# Side-chain changes in a minibinder against a DUF306 protein

The target is a DUF306 domain-containing protein from Roseobacteraceae, and the sequence used may represent one domain of it.

Target sequence: MRGLILAGLLSALVPGAWAGMTLHPENARWVLQSMGGASVDFDASLDLTTPGTVNGKAPCNSFGGKVEGAWPDLSFGPLRMTRRACPELAQEHAFVMALQQVTQAELRDDQLVLRDAAGGELVFSPAP

The site combines a loop, running from P78 to A85, with a helical surface that presents L89, A90, H93, A94, V96, M97 and Q100. The binder has 79 residues and meets this site with a β-sheet.

Starting binder: GRKNIEIDVRFISEDKEAKVYVFAVLDDGLYSLLGGAKAVKRDGVFRAIVRFSVPSDINRFVVDILFKNRHASIPITLQ

In silico complex, binder last:
């Protein structure tokens, strides 16, 4: 004479495991708005329209590489880039360094937010 | 395989601040940014140490030294 104990039904929600990869093809050109919490005064962009690949433009140079991992835990492989000099070279180097340290991605109010392990952020708006 | 490399960069300059970045020179004429550091000025000498890992077959590098209004680029070949 023992009552049946109903074990709680576990809804296995796989939280957000693929949301980011699905979104890349749809809204995958992005324009940098801020870095480290400060608005940028230089032009930089990402092109994520090709799955598994990142391409982009920094102020002086273009770059490309692989997208590794899966949303929201993604990173970029070593970026391959041209080497022209222009007045924004220091800002370009800081931006590319920050990109290579990214470990997470998030969509926040239609902005792409890329974060490193220390909580540093790159914030992008959709390209026109 | 990969190898770990440390590049110790020392230079004299009248500038107040400097940053150092290191690139790999790739076989296709492109470059990969490997790392960077703010140079510390002590006794009139700037010094930056940049550490990174690369595939064992990468032996050509460029060191960029960035000042406020100018830069220098120094090619390096390692064994």
């Amino acid at each position: 004479m023992r009552g049946l104990i109903l074990a709680g039904l576990l809804s296995a929600l796989v939280p957000g495991a693929w949301a980011g990869m699905t979104l890349h093809p749809e809204n995958a050109r992005w324009v940098l708005q801020s870095m480290g919490g400060a608005s940028v005064d230089f032009d930089a962009s990402l092109d994520l329209t090709t799955p598994g690949t990142v391409n982009g433009k920094a102020p002086c140079n273009s770059f490309g590489g692989k997208v590794e991992g899966a949303w929201p835990d993604l990173s970029f492989g070593p970026l391959r880039m041209t080497r022209r000099a222009c007045p924004e070279l220091a800002q370009e180097h800081a931006f590319v360094m920050a990109l290579q340290q990214v470990t997470q991605a998030e969509l926040r109010d239609d902005q792409l937010v890329l974060r490193d392990a220390a909580g540093g952020e790159l914030v992008f708006s959709p390209a026109p | 395989g990969r190898k770990n490399i440390e590049i110790d960069v020392r230079f004299i300059s009248e500038d107040k601040e400097a940053k150092v970045y290191v690139f790999a020179v790739l076989d296709d004429g492109l470059y990969s940014l490997l790392g960077g550091a703010k140079a510390v000025k002590r006794d009139g000498v700037f010094r930056a140490i940049v550490r990174f890992s690369v595939p064992s077959d990468i032996n050509r590098f460029v060191v960029d030294i960035l000042f406020k209004n100018r830069h220098a680029s120094i090619p390096i070949t390692l064994q």

Binder strand 3 lies along the target loop, where Y31 forms a backbone-to-backbone hydrogen bond with target M81. Strands 2, 6 and 7 also contribute side chains. Below, residues numbered 78 or higher belong to the target, and all changes are in the binder.

All structures and binding outcomes here come from computation, and none has been measured. Each mutant is built from and compared with the working design, the best one found up to that point.

## The loop arginines and strand 3

D28G+D64N alters two acidic residues. Binder D28, in a loop, forms a salt bridge with target R80, while D64 on strand 6 forms one with R83 and hydrogen-bonds to H93. Computed binding goes down sharply, and the starting design is retained. The mutant cannot be placed reliably on the target. Losing charge complementarity is a plausible cause, although the two changes need not matter equally.

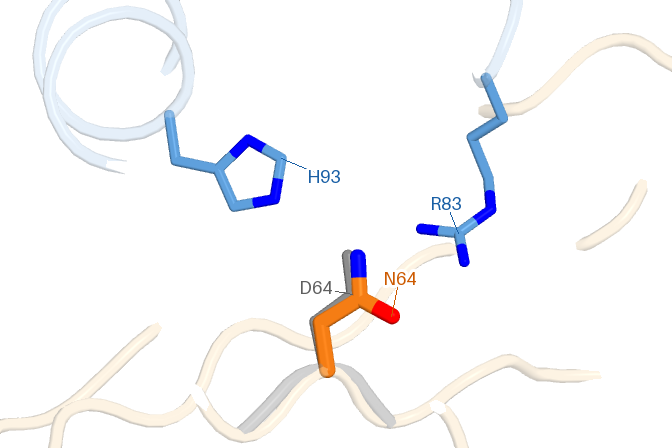
D64N is overlaid on the earlier design's pose near target R83 and H93, with the old side chain gray, the new one orange and target residues blue. Dashes in these pictures mark polar contacts in a single prediction; the text follows the consensus of the predictions, so the two can differ.

S32T adds a methyl group to a strand 3 serine that hydrogen-bonds to the backbone of target L79. The predicted effect is positive, and the mutant becomes the working design. T32 keeps the hydrogen bond and adds contact with P78. The methyl probably supplies extra nonpolar packing, and the preference of threonine for β-strands may also help.

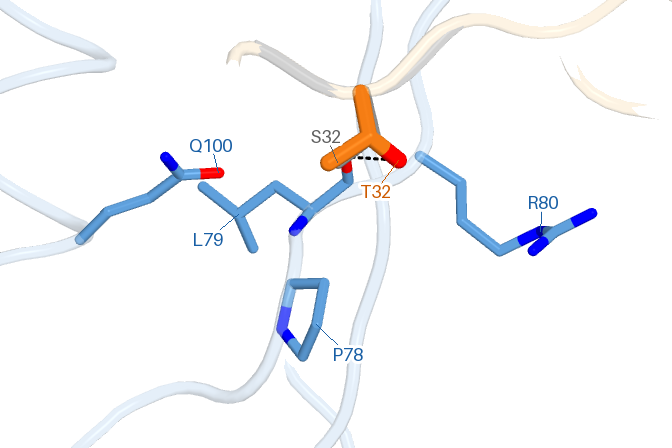
S32T is shown with target P78, L79, R80 and Q100.

L30E+Y31F changes the two preceding residues. Binder L30 rests against target R80, M81 and T82, and Y31 lies against R83 while pairing with the M81 backbone. The mutant scores far below the working design and is dropped. F31 preserves the tyrosine's contacts, whereas E30 exchanges the leucine's packing for a salt bridge with R80. The ion pair seems a poor substitute for nonpolar coverage, though the missing tyrosine hydroxyl could contribute.

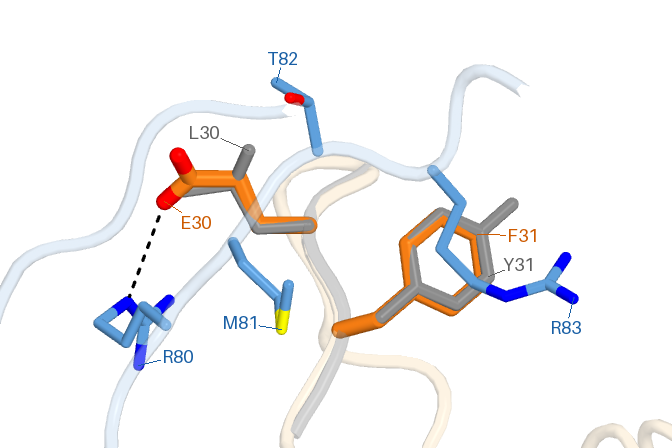
L30E and Y31F are shown beside target R80, M81, T82 and R83.

Y21N+L30N puts asparagine in place of both L30, which covers the target loop, and Y21, a strand 2 residue touching target H93. This mutant comes out far behind in the prediction. N21 still touches H93 and hydrogen-bonds to it, but binder D64 loses its own bond to that histidine, and N30 reaches only M81. The smaller, polar side chains probably bury too little surface.

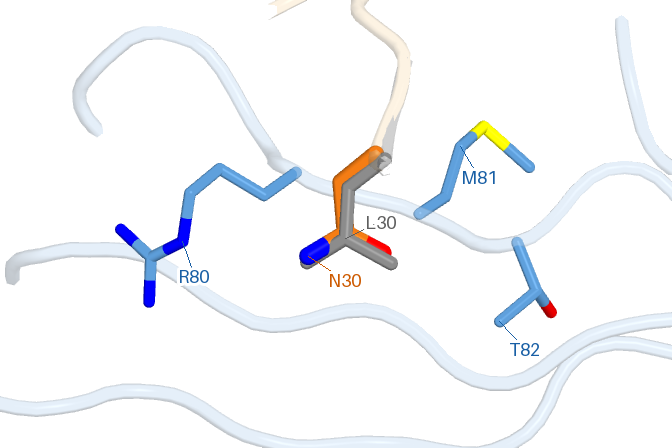
L30N is shown with target R80, M81 and T82.

## The helix face and its neighbours

T32V+L66N acts on both parts of the site. Binder T32 contacts target P78 and bonds to the L79 backbone, while L66 on strand 6 lies against L89, A90 and H93. The predicted effect is negative, so neither change is kept. V32 touches P78 and R80 but has no hydroxyl to offer L79. N66 replaces its nonpolar contacts with a hydrogen bond to H93, and the D64 bond to H93 again disappears. Either the missing hydroxyl or the lost helix packing could account for the decline.

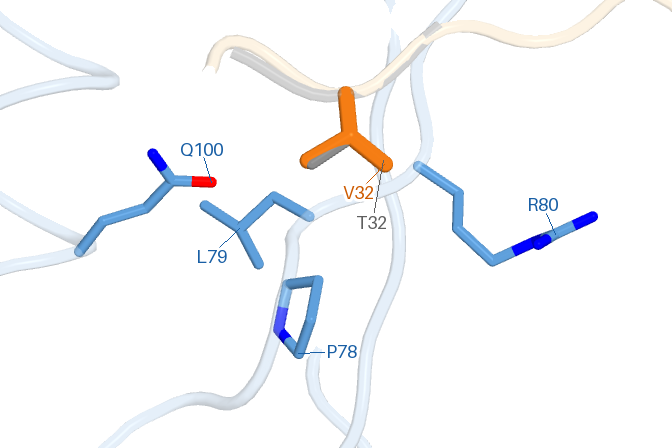
T32V is shown with target P78, L79, R80 and Q100.

D64N+L66I neutralizes the partner of target R83 and H93 and reshapes the leucine that covers L89, A90 and H93. The mutant ranks much lower in the prediction. I66 keeps the leucine's contacts and N64 still bonds to H93, but the salt bridge is gone, and binder F23 no longer touches R83. The missing charge at position 64 is the likeliest cause.

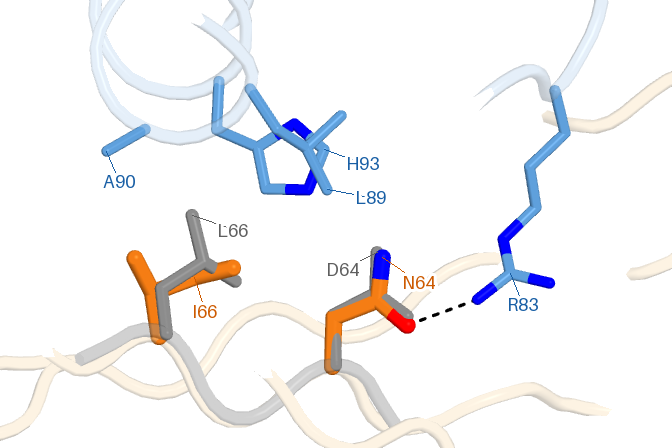
D64N and L66I are shown with target R83, L89, A90 and H93.

L30M+L66V substitutes other hydrophobic residues for the leucine against target R80, M81 and T82 and the leucine against the helix. Computed binding goes down, and the working design stands. M30 reaches the same loop residues, but V66 touches only A90, and F23 loses R83. Valine may be too short to cover the helix, although the more flexible methionine could also carry a cost.

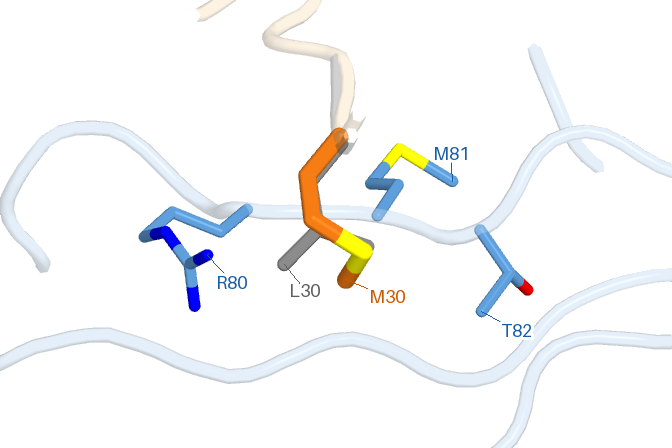
L30M is shown with target R80, M81 and T82.

Y21R+L30E+T32L replaces the ring beside target H93, the leucine over R80 to T82 and the threonine bonded to L79. It scores far below the working design, and no dependable binding arrangement is predicted. Two uncharged contacts become charged and a hydrogen-bonding hydroxyl is removed, so no single cause can be assigned.

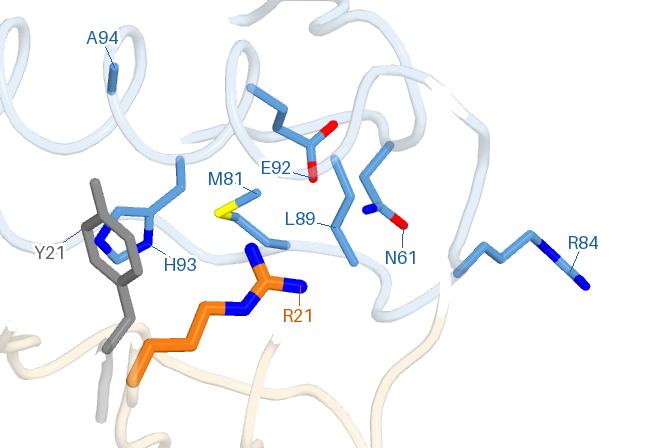
Y21R is shown among target residues including M81, L89, E92, H93 and A94.

G35N+L66I changes a strand 3 glycine that only grazes target M97, together with the leucine against L89, A90 and H93. The mutant comes out ahead in the prediction, and both changes enter the working design. N35 remains marginal to M97, I66 contacts A90 and H93 without L89, and F23 loses R83. These contacts do not explain the gain, which might reflect a better-ordered sheet. Because L66I is compatible with improvement here, D64N looks more responsible for the earlier result with D64N+L66I.

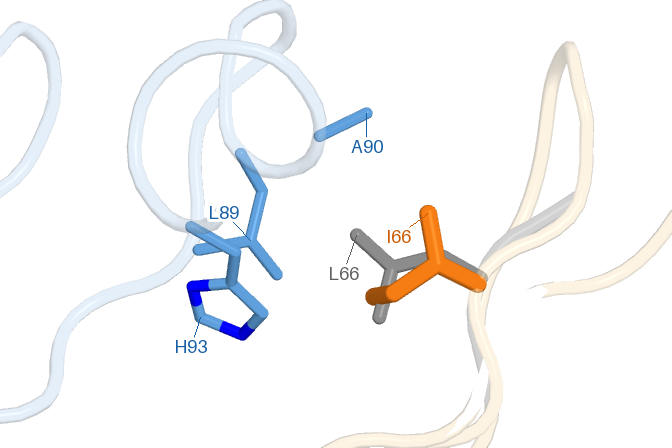
L66I is shown with target L89, A90 and H93.

## The sheet in and around the contact surface

I7L changes a strand 1 residue that has no persistent contact with the target. Computed binding is essentially unchanged, and the change is not kept. L7 likewise stays out of the interface. Binder I66 regains contact with target L89, without evident benefit.

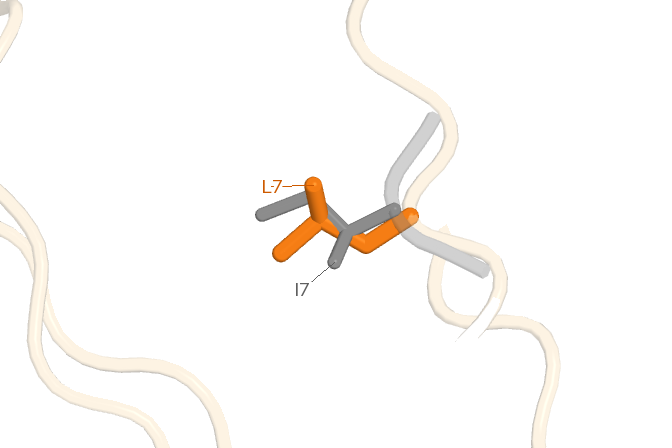
I7L is shown, with no target residue near enough to draw.

L34Q+G36T+D64R involves two strand 3 positions and the aspartate paired with target R83 and H93. Binder L34 makes no lasting target contact, and G36 only brushes M97. The predicted effect is strongly negative, and the model finds no reliable placement for the mutant. An arginine at 64 would face R83 with a like charge, so repulsion is a reasonable explanation, but the strand 3 changes may add to it.

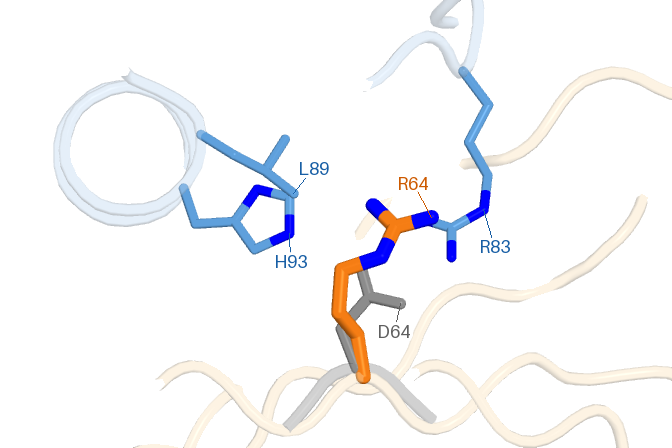
D64R is overlaid on the earlier design's pose with target R83, L89 and H93.

A72E introduces a charge on strand 7, where the alanine does not consistently touch the target. The mutant ranks about level with the working design and is not adopted. E72 makes no regular contact either, which probably explains why the charge is tolerated.

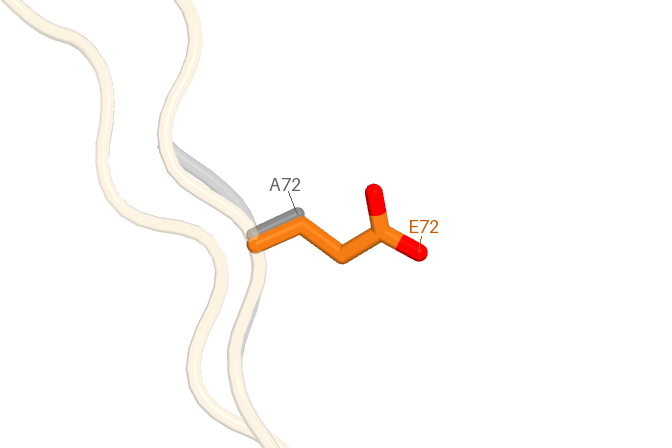
A72E is shown, with no target residue within drawing range.

F23L+D28N+L30K alters the strand 2 ring against target H93, the salt-bridge partner of R80 and the leucine over R80 to T82. Computed binding falls steeply. L23 still touches H93, but N28 scarcely reaches R80, and K30 contacts only M81 and T82. Elsewhere in the binder, V62 loses R83 and L33 gains H93. Removing a negative charge and adding a positive one probably suits this arginine-bearing loop poorly, though the smaller residue at 23 may also matter.

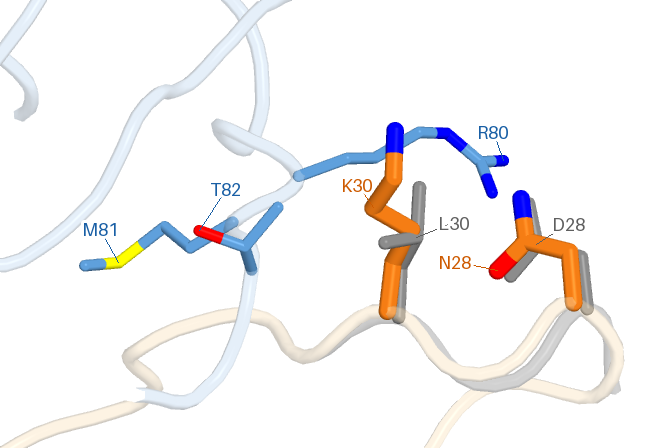
D28N and L30K are shown with target R80, M81 and T82.

L33M+L34V+A72E combines changes at two noncontacting positions with one at binder L33, which lies against target V96 and M97 and hydrogen-bonds to Q100 through its backbone. The mutant scores above the working design and replaces it, carrying all three changes forward. M33 keeps those interactions and also reaches H93, while V34 and E72 remain outside the interface. A longer, flexible side chain may fit the helix better. A72E was neutral alone, but the effects of L33M and the strand-favoring L34V cannot be separated.

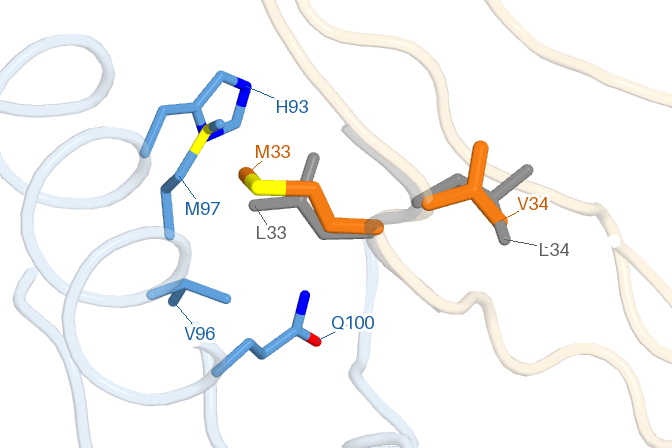
L33M and L34V are shown with target H93, V96, M97 and Q100.

## Strand 3 and the loop before it

D28N+L30A+Y31R changes the binder residues that pair with target R80, cover R80 to T82 and lie against R83. It comes out far behind in the prediction, with no trustworthy pose from which to read contacts. Reduced packing and a new positive charge near R83 are both plausible contributors.

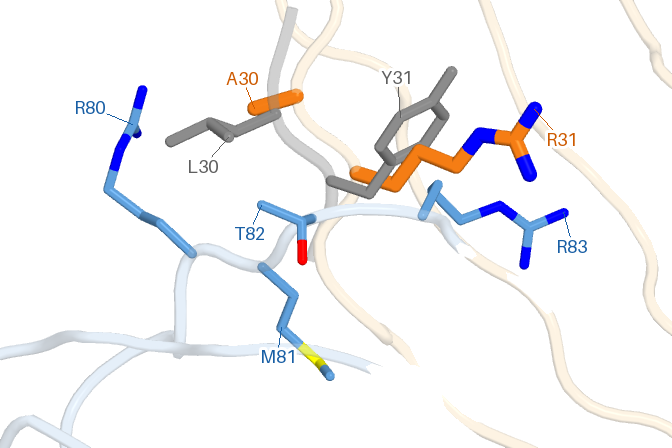
L30A and Y31R are overlaid on the earlier design's pose with target R80, M81, T82 and R83.

M33E places an acid where methionine touches target H93, V96 and M97 and its backbone bonds to Q100. Computed binding goes down sharply, so M33 stays. E33 retains all these contacts and adds a hydrogen bond to H93, while binder I66 gains L89. The likely penalty is stripping water from a carboxylate beside nonpolar V96 and M97. Additional contacts evidently need not compensate for mismatched chemistry.

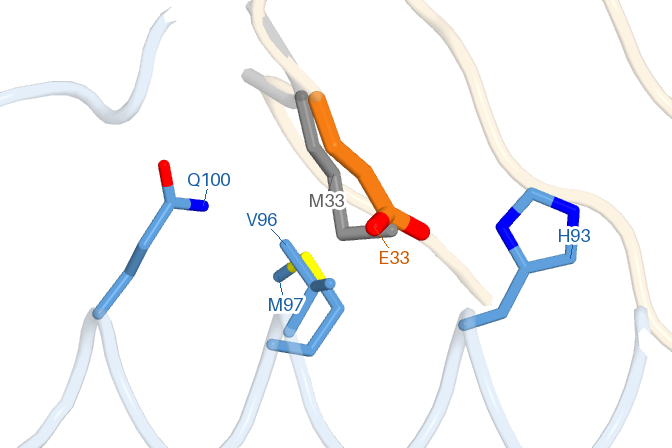
M33E is shown with target H93, V96, M97 and Q100.

D28E lengthens the acid that forms the salt bridge with target R80. The predicted effect is neutral, and D28 is retained. E28 has no stable target contact, and binder L30 loses M81 and T82. Meanwhile F23 gains R83, Y31 gains T82 and I66 gains L89. The R80 salt bridge thus appears dispensable when the charge is preserved, perhaps because other contacts compensate.

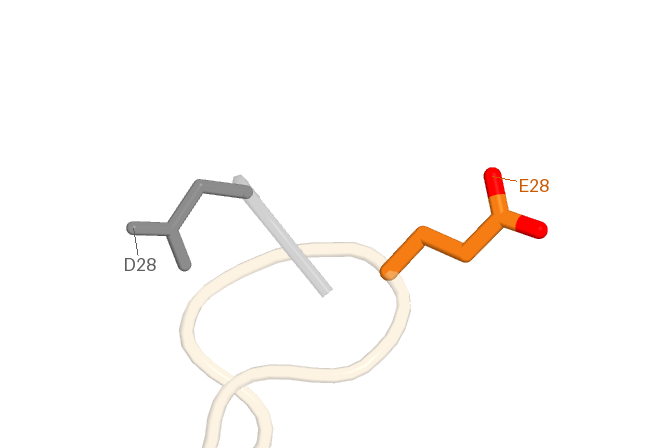
D28E is shown with the old binder overlaid on the new pose and no target residue close enough to draw.

Y21I+L30N+V62L changes the ring against target H93 and M97, the leucine over the loop and a strand 6 valine that touches R83. The mutant ranks far lower and is discarded. Its position on the target is too uncertain to assign contacts. Lost packing at 21 and 30 would fit the earlier mutants, and crowding at 62 is also possible.

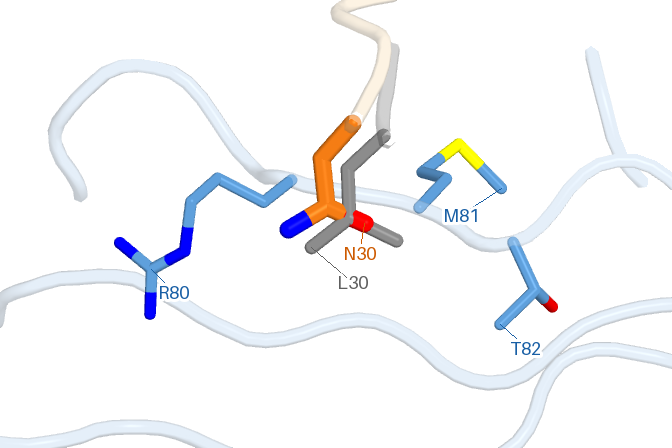
L30N is shown beside target R80, M81 and T82.

## The complex and what the target favors

The best design overall carries S32T+L33M+L34V+G35N+L66I+A72E. Its computed binding is far above that of the starting design, and its interface is predicted with confidence.

Final binder: GRKNIEIDVRFISEDKEAKVYVFAVLDDGLYTMVNGAKAVKRDGVFRAIVRFSVPSDINRFVVDIIFKNRHESIPITLQ

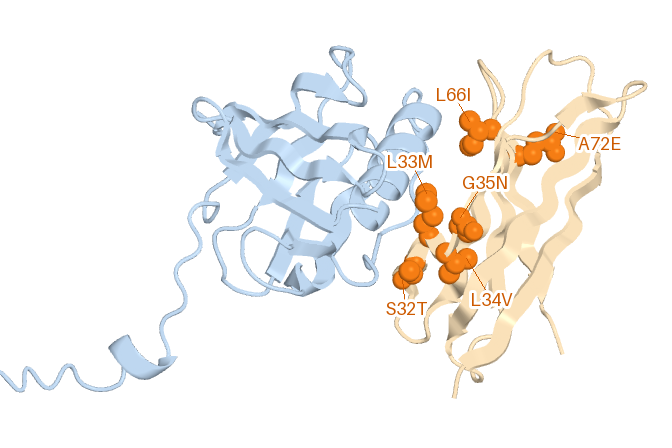
The final complex is shown with the target pale blue, the binder pale orange and side chains that differ from the start as orange spheres.

Along the target loop, the predictions favor a strand that pairs with the M81 backbone through binder Y31, with threonine at 32 to bond to L79 and touch P78. They also favor leucine at 30 and aspartate at 64, the latter facing R83 and H93. Every mutant altering either position ranks lower, although each includes other changes. An acid at 28 is compatible with good predicted binding, even without a direct bridge to R80.

Against the helix, the predictions favor nonpolar coverage: methionine at 33, isoleucine or leucine at 66, and the original aromatic rings at 21 and 23, which were never changed alone. Binder L26, V62, H71 and S73 complete the interface but are largely untested, while positions 7 and 72 tolerate the changes tried.

The clearest thing to avoid is an acid at 33, beside target V96 and M97. The combined mutants also argue against removing or reversing the charge at 64, placing positive residues near R80 and R83, and trading nonpolar packing for an isolated hydrogen bond or salt bridge.